# Side-chain swaps in a minibinder against a Paenibacillus protein

The target is the Immunity MXAN-0049 protein domain-containing protein from Paenibacillus, or possibly one domain of it.

Target sequence: MDYFQIKPDDRSNNAIIPQVPDPVGIWKSDKPAFFRAVAKDAKSTLDFLPLIEKPILMVSDAVKSIFEMYQSKMLFKPCAIGSIEQQRIEVYWLLQPRILDCLDESTEFYPDGTLKEIVLNKAKIGFNKIFKIDSLRGEYLIVDTEVLERLFREGIHAFKMIPVKYR

Starting binder sequence: GKEEIKEAIKNLLRESGFEVTKSLLKNLEYFASFDKKIAIKKLSELYEQLQELVEEFKKKKGQ

Co-folded model of the target and the binder:
Amino acid sequence: MDYFQIKPDDRSNNAIIPQVPDPVGIWKSDKPAFFRAVAKDAKSTLDFLPLIEKPILMVSDAVKSIFEMYQSKMLFKPCAIGSIEQQRIEVYWLLQPRILDCLDESTEFYPDGTLKEIVLNKAKIGFNKIFKIDSLRGEYLIVDTEVLERLFREGIHAFKMIPVKYR
Amino acid sequence: GKEEIKEAIKNLLRESGFEVTKSLLKNLEYFASFDKKIAIKKLSELYEQLQELVEEFKKKKGQ
């Protein structure tokens, strides 16, 4: 079983940018979440990508449906993202993945403490298939081969994938 | 009830030219799956937010 970091497709001008005024507080709210969508380049057609990391981690409804098949103990909160320009409303899901302390001791850092190379500890991953790496700055959302292949089989491929070493 | 609010949401979007997407329909069923009081509250709040979107669209298009 191999592991991959998945990241938003970084073609910067077309991806939607949800306008979330309080990304920390949204998880505490009991109200339905609704956000406007803008683009980095206002002249571009907006792309409703399957994975969004900024300003808060969210996934498309199709990705959410797949993730639920493979991993328990994730939190999902629905949100609606609307584009006036395209007269389109899509539902996304805010996502809190399961967080694992799964770094192997062989993970490398530069002398200044900056991360050089991630190595996962397979025993610490256990049977988890979708998870976030504990104790790293930034979003390190990891999926295993089975999840990744299911995303591709369902036609969901507008994201970057980066193989991650493990021991 | 909650079914009436779900239908009102769909009609609001249809009459305004907004697509009633598959993901939106799933979201309506998600909120409808709560206990009746909670479902009505959540669906009503969603309806109000969508009304604001539709009104903003009309203002922008109507000039």
């Amino acid at each position: 079983m191999d592991y991959f970091q998945i990241k938003p497709d970084d073609r910067s001008n077309n991806a939607i940018i949800p306008q979330v005024p309080d990304p920390v507080g949204i998880w505490k709210s009991d109200k339905p979440a609704f956000f406007r969508a803008v683009a980095k380049d206002a002249k571009s057609t907006l792309d409703f990508l399957p994975l969004i990391e900024k300003p808060i981690l969210m996934v498309s409804d199709a990705v959410k449906s797949i993730f639920e098949m493979y991993q328990s103990k994730m939190l999902f909160k629905p949100c609606a993202i609307g584009s006036i320009e395209q007269q389109r409303i899509e539902v996304y899901w805010l996502l809190q993945p399961r967080i694992l302390d799964c770094l192997d001791e062989s993970t490398e850092f530069y002398p200044d403490g900056t991360l050089k190379e991630i190595v996962l500890n397979k025993a610490k991953i256990g049977f988890n298939k979708i998870f976030k790496i504990d104790s790293l700055r930034g979003e390190y959302l990891i999926v295993d081969t089975e999840v990744l292949e299911r995303l591709f089989r369902e036609g969901i491929h507008a994201f970057k994938m980066i193989p991650v070493k493990y021991r | 009830g909650k079914e009436e609010i779900k239908e009102a949401i769909k009609n609001l979007l249809r009459e305004s030219g907004f697509e009633v997407t598959k993901s939106l329909l799933k979201n309506l069923e998600y909120f409808a799956s709560f206990d009746k009081k909670i479902a009505i509250k959540k669906l009503s709040e969603l309806y109000e937010q969508l009304q604001e979107l539709v009104e903003e669209f009309k203002k922008k298009k109507g000039q």

All structures and binding outcomes here are computational predictions, and none has been measured.

## 1. E19T and Y30M

The first mutant carries two swaps. Binder E19, in a loop, forms a backbone-to-backbone hydrogen bond with target Q87, while Y30, on helix 2, rests against target P78 and W93.

In the E19T/Y30M variant, predicted recognition of the target is poorer, so the starting design remains the running best. The mutant cannot be placed reliably on the target. Methionine may fit proline and tryptophan less well than a flat ring does, but the effects of the swaps cannot be separated.

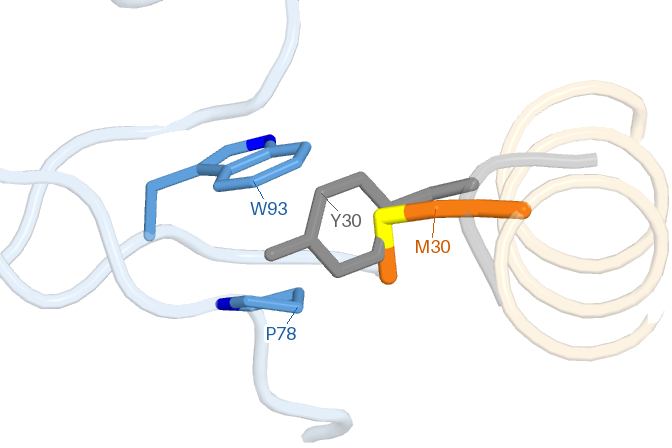
Y30M beside target P78 and W93, with the old side chain in gray, the new one in orange and target residues in blue. Dashes in these pictures mark polar contacts in a single prediction; only those that persist from model to model count as bonds in the text.

## 2. F57Y

F57, on binder helix 3, lies against target I84 and Q87. Tyrosine adds a hydroxyl to its ring.

Judged against the running best, F57Y confers essentially no change in predicted binding and is set aside. Retaining the ring may preserve the packing, although the mutant's position is too uncertain to confirm this.

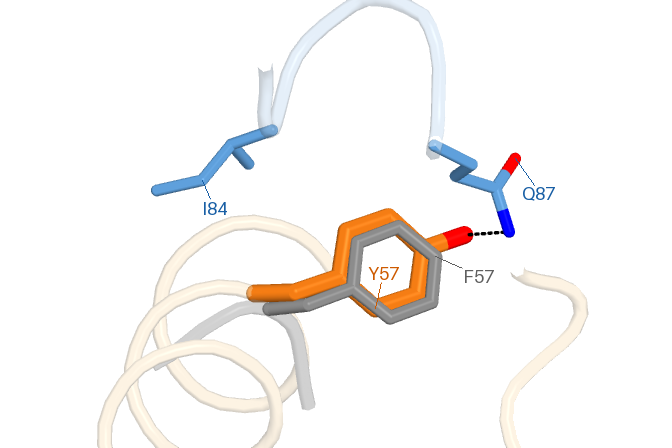
F57Y beside target I84 and Q87.

## 3. F31Y

The same chemical change is made on binder helix 2, where F31 touches target P32 and P78.

With F31Y, the modelled association with the target seems to improve greatly, and this mutant becomes the running best. Y31 stays against target P32, while binder N27 takes up the contact with P78. The hydroxyl may suit a partly exposed site, but it shows no hydrogen bond to the target, and the contacts do not explain so large a gain.

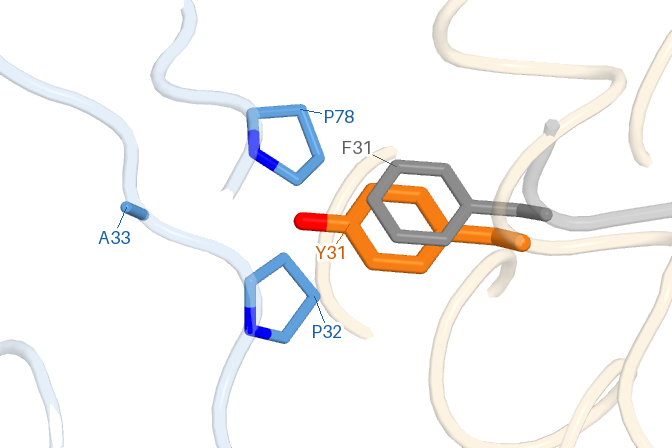
F31Y with target P32, A33 and P78.

## 4. F57Y alongside Y31

F57Y returns in a binder that now carries Y31. The original F57 still contacts target I84 and Q87.

In this variant, predicted recognition is intact but no better, and the swap is not kept. Y57 preserves the packing and adds a hydrogen bond to target Q87. That bond may do little more than repay the cost of taking both groups away from water.

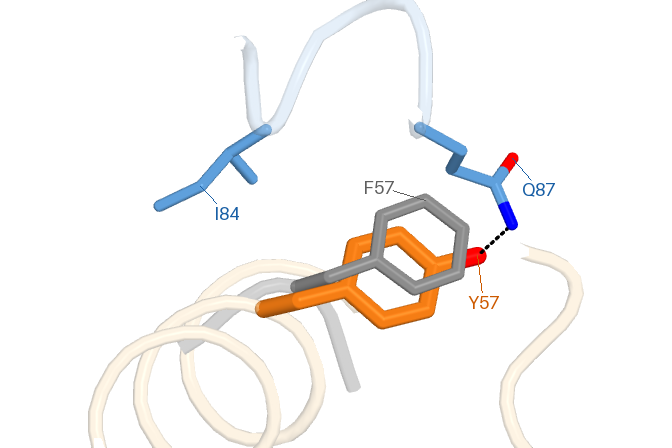
F57Y in the Y31 binder, near target I84 and Q87.

## 5. F18L and Y30Q

Two aromatic rings are replaced together. F18, in the binder loop, lies along target Q87, R88 and I89, and binder Y30 meets target P78 and W93.

Against the running best, the pair is predicted to confer greatly diminished binding and is dropped. No dependable bound arrangement emerges. The loss of broad ring surfaces is a plausible cause, though either swap could dominate.

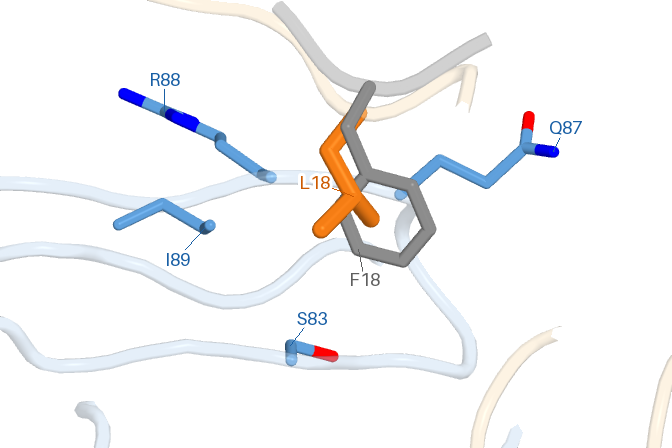
F18L with target S83, Q87, R88 and I89.

## 6. L13V and F18W

L13, on binder helix 1, touches target I89 and is shortened to valine. Binder F18, against target Q87, R88 and I89, grows to tryptophan.

With L13V and F18W, the computed association seems to deteriorate sharply, and neither is retained. The mutant's placement is unresolved. Valine may fall short of target I89 or weaken the helix, and tryptophan may crowd the loop.

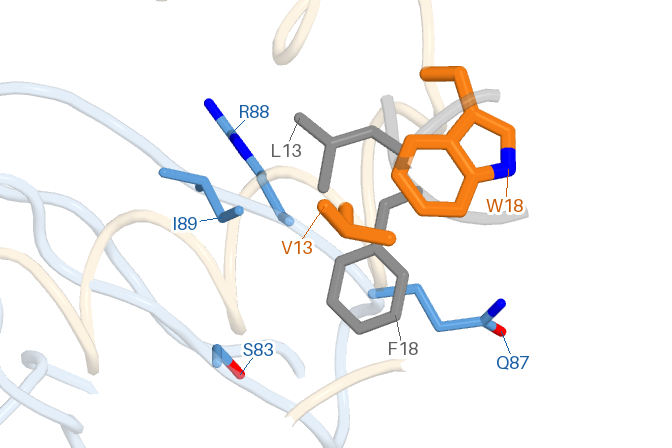
F18W and L13V laid onto the earlier design's pose, with target S83, Q87, R88 and I89.

## 7. K26N

K26, on binder helix 2, leans on target D61, forms a salt bridge with it and hydrogen-bonds to target S65. Asparagine is shorter and uncharged.

In the K26N variant, predicted recognition is better, making it the running best. N26 hydrogen-bonds to target D61, while binder N27 and L46 lose contact with target P78 and P32, respectively. An exposed salt bridge often contributes little, and a compact amide may be cheaper to hold in place than a flexible lysine.

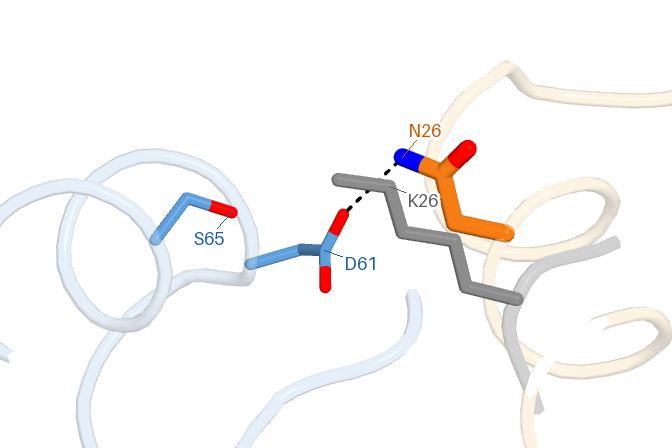
K26N beside target D61 and S65.

## 8. N27L

Next along binder helix 2, N27 sits against target V91. Leucine offers a nonpolar side chain of similar shape.

Judged against the running best, N27L confers no appreciable change in modelled binding, so N27 stays. Leucine reaches target P78 as well as V91, which suggests that extra hydrophobic contact here is worth little.

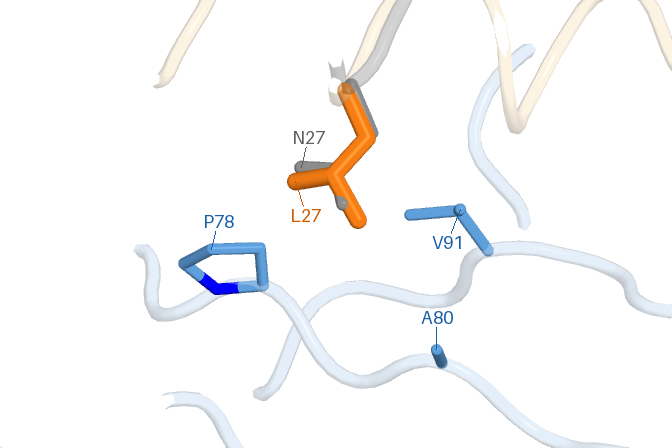
N27L with target P78, A80 and V91.

## 9. S16N and F57Y

S16, on binder helix 1, hydrogen-bonds through its backbone to target Q87. Binder F57 contacts that same glutamine and target I84.

With S16N and F57Y, the predicted association seems to improve, and both enter the running best. N16 keeps the backbone bond, and Y57 adds a hydrogen bond to target Q87 without losing its packing. F57Y alone is neutral in earlier backgrounds, but S16N is never tested alone, so the gain could reflect S16N, the pairing or the changed background.

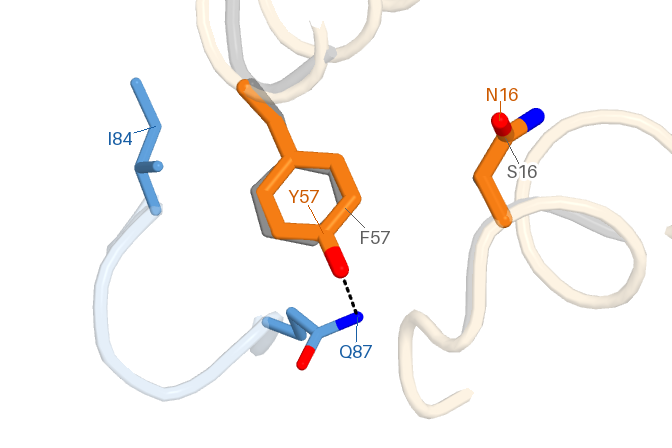
F57Y and S16N around target I84 and Q87.

## 10. S23W

S23, on binder helix 2, nestles against target D61 and V91 and hydrogen-bonds to target E90 and the V91 backbone. The swap introduces a large indole ring.

In the S23W variant, recognition is predicted to be far poorer, and serine is retained. The model gives no trustworthy placement. Tryptophan probably cannot fit this close approach or reproduce the hydroxyl's bonds.

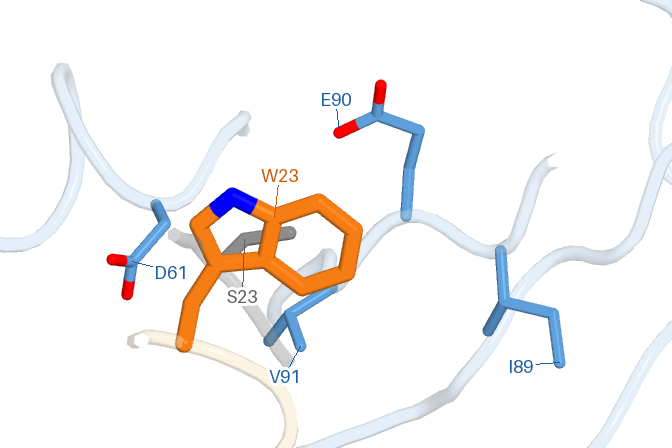
S23W with target D61, I89, E90 and V91.

## 11. Y31K and E45Q

In the running best, binder Y31 touches target P32 and P78. E45, on helix 3, also meets target P32.

Compared with that design, Y31K with E45Q confers diminished computed binding and is discarded. Q45 still touches target P32, but K31 finds no lasting partner. Binder K41 and K42 lose their salt bridges to target D30, and K42 also loses its bond to that residue's backbone. Removing the ring may loosen this region, although E45Q also alters the charge and could contribute.

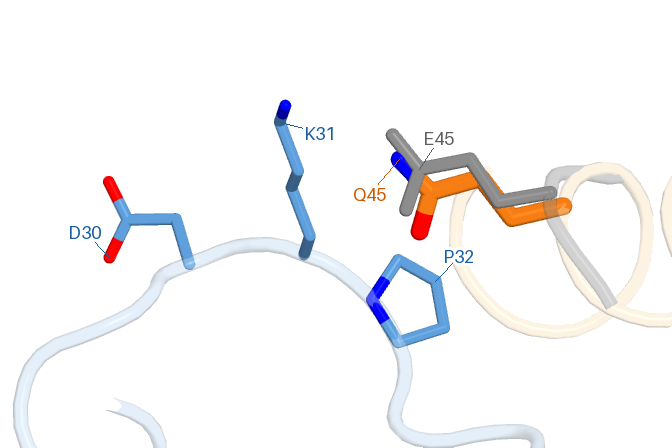
E45Q near target D30, K31 and P32.

## 12. L24A and N27M

Both swaps fall on binder helix 2. L24 only grazes target I89 and V91, while N27 rests on V91.

With L24A and N27M, the modelled association seems to deteriorate, leaving the running best unchanged. M27 spreads over target P78, A80 and V91, and A24 just brushes V91. Among other shifts, binder L13 loses target I89. L24 may support the binder's own fold, but this mutant does not isolate its role.

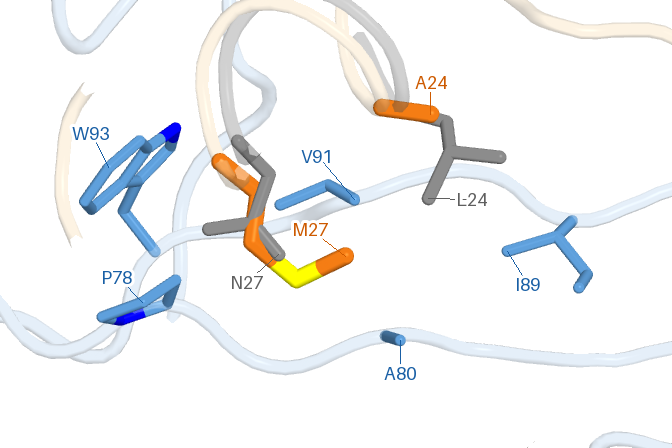
N27M and L24A with target P78, A80, I89, V91 and W93.

## 13. S23N

Binder S23 now becomes asparagine, which is also polar but somewhat larger. The serine touches target D61 and V91 and bonds to target E90 and the V91 backbone.

In the S23N variant, predicted recognition is much poorer, and the swap is rejected. N23 keeps the packing but loses those hydrogen bonds. Binder T21 also loses its hold on target I89 and E90, and binder N26 its bond to target D61. Together with S23W, this suggests that the site needs serine's small size and hydroxyl geometry.

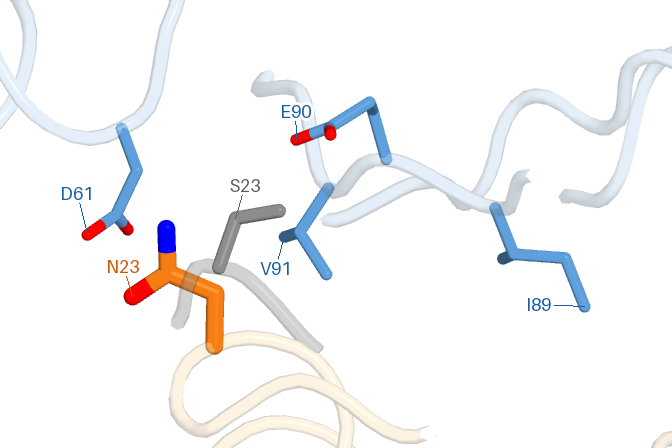
S23N among target D61, I89, E90 and V91.

## 14. L53F

L53, on binder helix 3, sits in a largely nonpolar patch formed by target F34, R36, I84 and I89.

Judged against the running best, L53F is expected to leave binding about the same and is not adopted. The ring keeps these contacts and extends to target G82 and S83. However, binder E19 loses its backbone bond to target Q87, and binder L50 leaves target I89. The gains and losses may cancel.

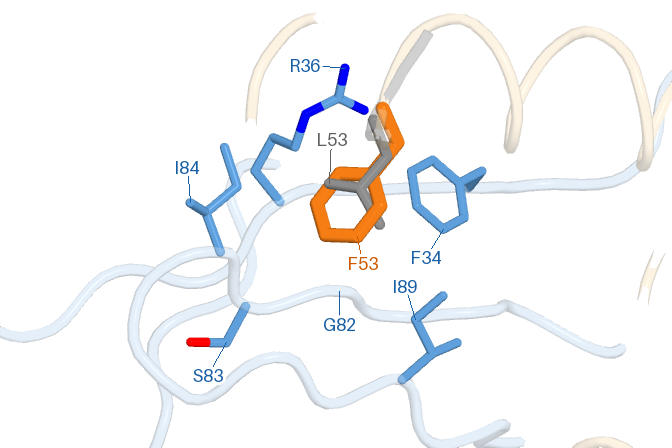
L53F with target F34, R36, G82, S83, I84 and I89.

## 15. L24K

Binder L24, in only faint contact with target I89 and V91, is exchanged for a positively charged lysine.

With L24K, the computed association seems to deteriorate severely, so leucine remains. K24 lies against target I89 and hydrogen-bonds to its backbone. Meanwhile, binder G17 and E19 lose their backbone bonds to target Q87, and binder L13 loses target I89. A charge in these nonpolar surroundings probably displaces the neighbouring binder loop, at a cost the new contacts cannot cover.

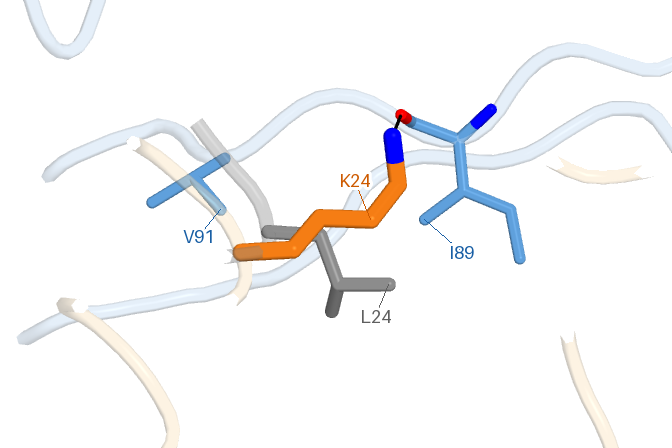
L24K beside target I89 and V91.

## 16. L50T

L50, on binder helix 3, presses against target F34 and I89. Threonine is smaller and more polar.

In the L50T variant, predicted recognition is better, and the swap joins the running best. T50 only skims the same target residues, but binder F18 gains contact with target R88, binder L46 with target F34, and binder L53 with target G82. Less bulk at this position may let the surrounding side chains settle closer.

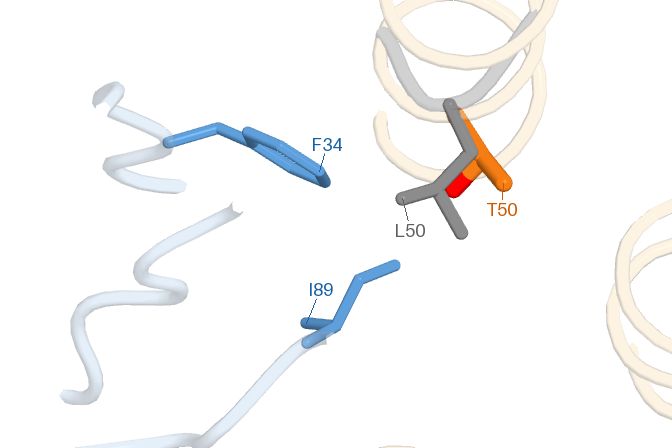
L50T beside target F34 and I89.

## 17. E19L

Binder E19 pairs its backbone with that of target Q87. Leucine removes the charge from this loop position.

Relative to the running best, E19L confers no real change in predicted binding and is not carried forward. L19 makes the same backbone bond, suggesting that the main chain does the work here.

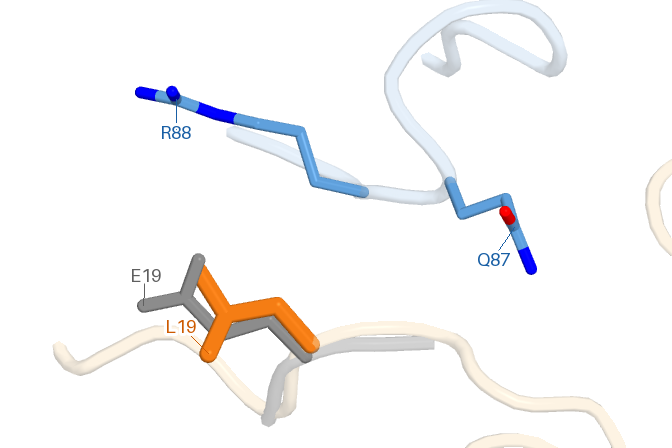
E19L near target Q87 and R88.

## 18. E19Y

The same binder glutamate, with its backbone bond to target Q87, is replaced by tyrosine.

With E19Y, the modelled association seems to hold, and the running best keeps E19. Y19 preserves the bond and leans on target R88, while binder N16 loses its backbone bond to target Q87. This side chain again appears to matter little, although the earlier threonine, tested only with Y30M, cannot be assumed harmless.

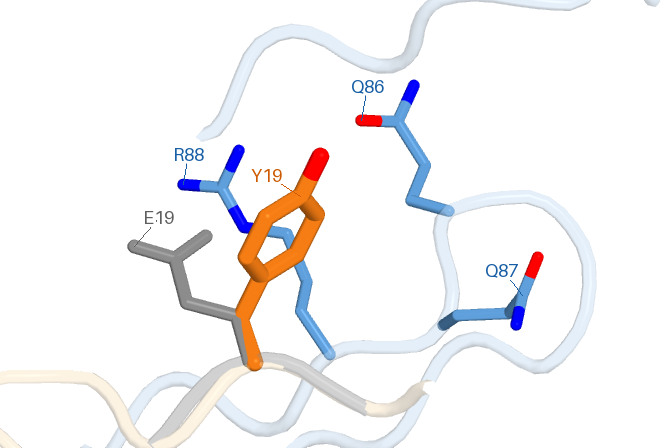
E19Y with target Q86, Q87 and R88.

## What this target wants from a binder

The best design overall carries S16N, K26N, F31Y, L50T and F57Y, and its predicted binding is far better than that of the start.

Final binder sequence: GKEEIKEAIKNLLRENGFEVTKSLLNNLEYYASFDKKIAIKKLSELYEQTQELVEEYKKKKGQ

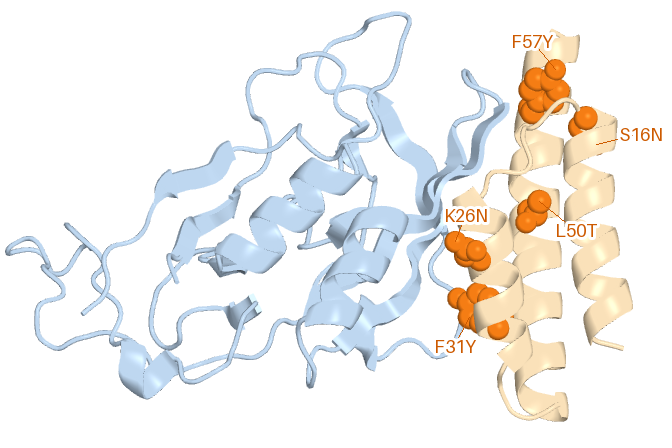
The whole final complex, with the target in pale blue, the binder in pale orange and side chains that differ from the start as orange spheres.

The predictions favor a binder that follows the target strand from Q87 to V91 closely. Binder positions 16, 17 and 19 engage target Q87 through their backbones, while binder T21 and S23 bond to the target's main chain. Serine is strongly preferred at binder position 23 over both larger residues tried. Leucine is favored at 24 despite its slight contact, and lysine there is best avoided.

On binder helix 2, the models favor tyrosine at 31 against the target prolines and a short, neutral amide at 26 facing target D61. Keeping binder L13, F18 and Y30 is prudent, although the evidence comes only from paired swaps.

On binder helix 3, the favored arrangement has a small threonine at 50 beside leucine or phenylalanine at 53, which covers the target patch around F34. An aromatic ring at binder position 57 meets target I84 and Q87, with tyrosine gaining only in the mutant that also carries N16. Salt bridges join binder K41 and K42 to target D30, binder E56 to target R36, and binder K60 to target E85, though none is tested directly.

Added contact at binder positions 19, 27 and 53 brings no predicted gain. The predictions instead favor side chains that fit while leaving the hydrogen bonds along the target strand undisturbed.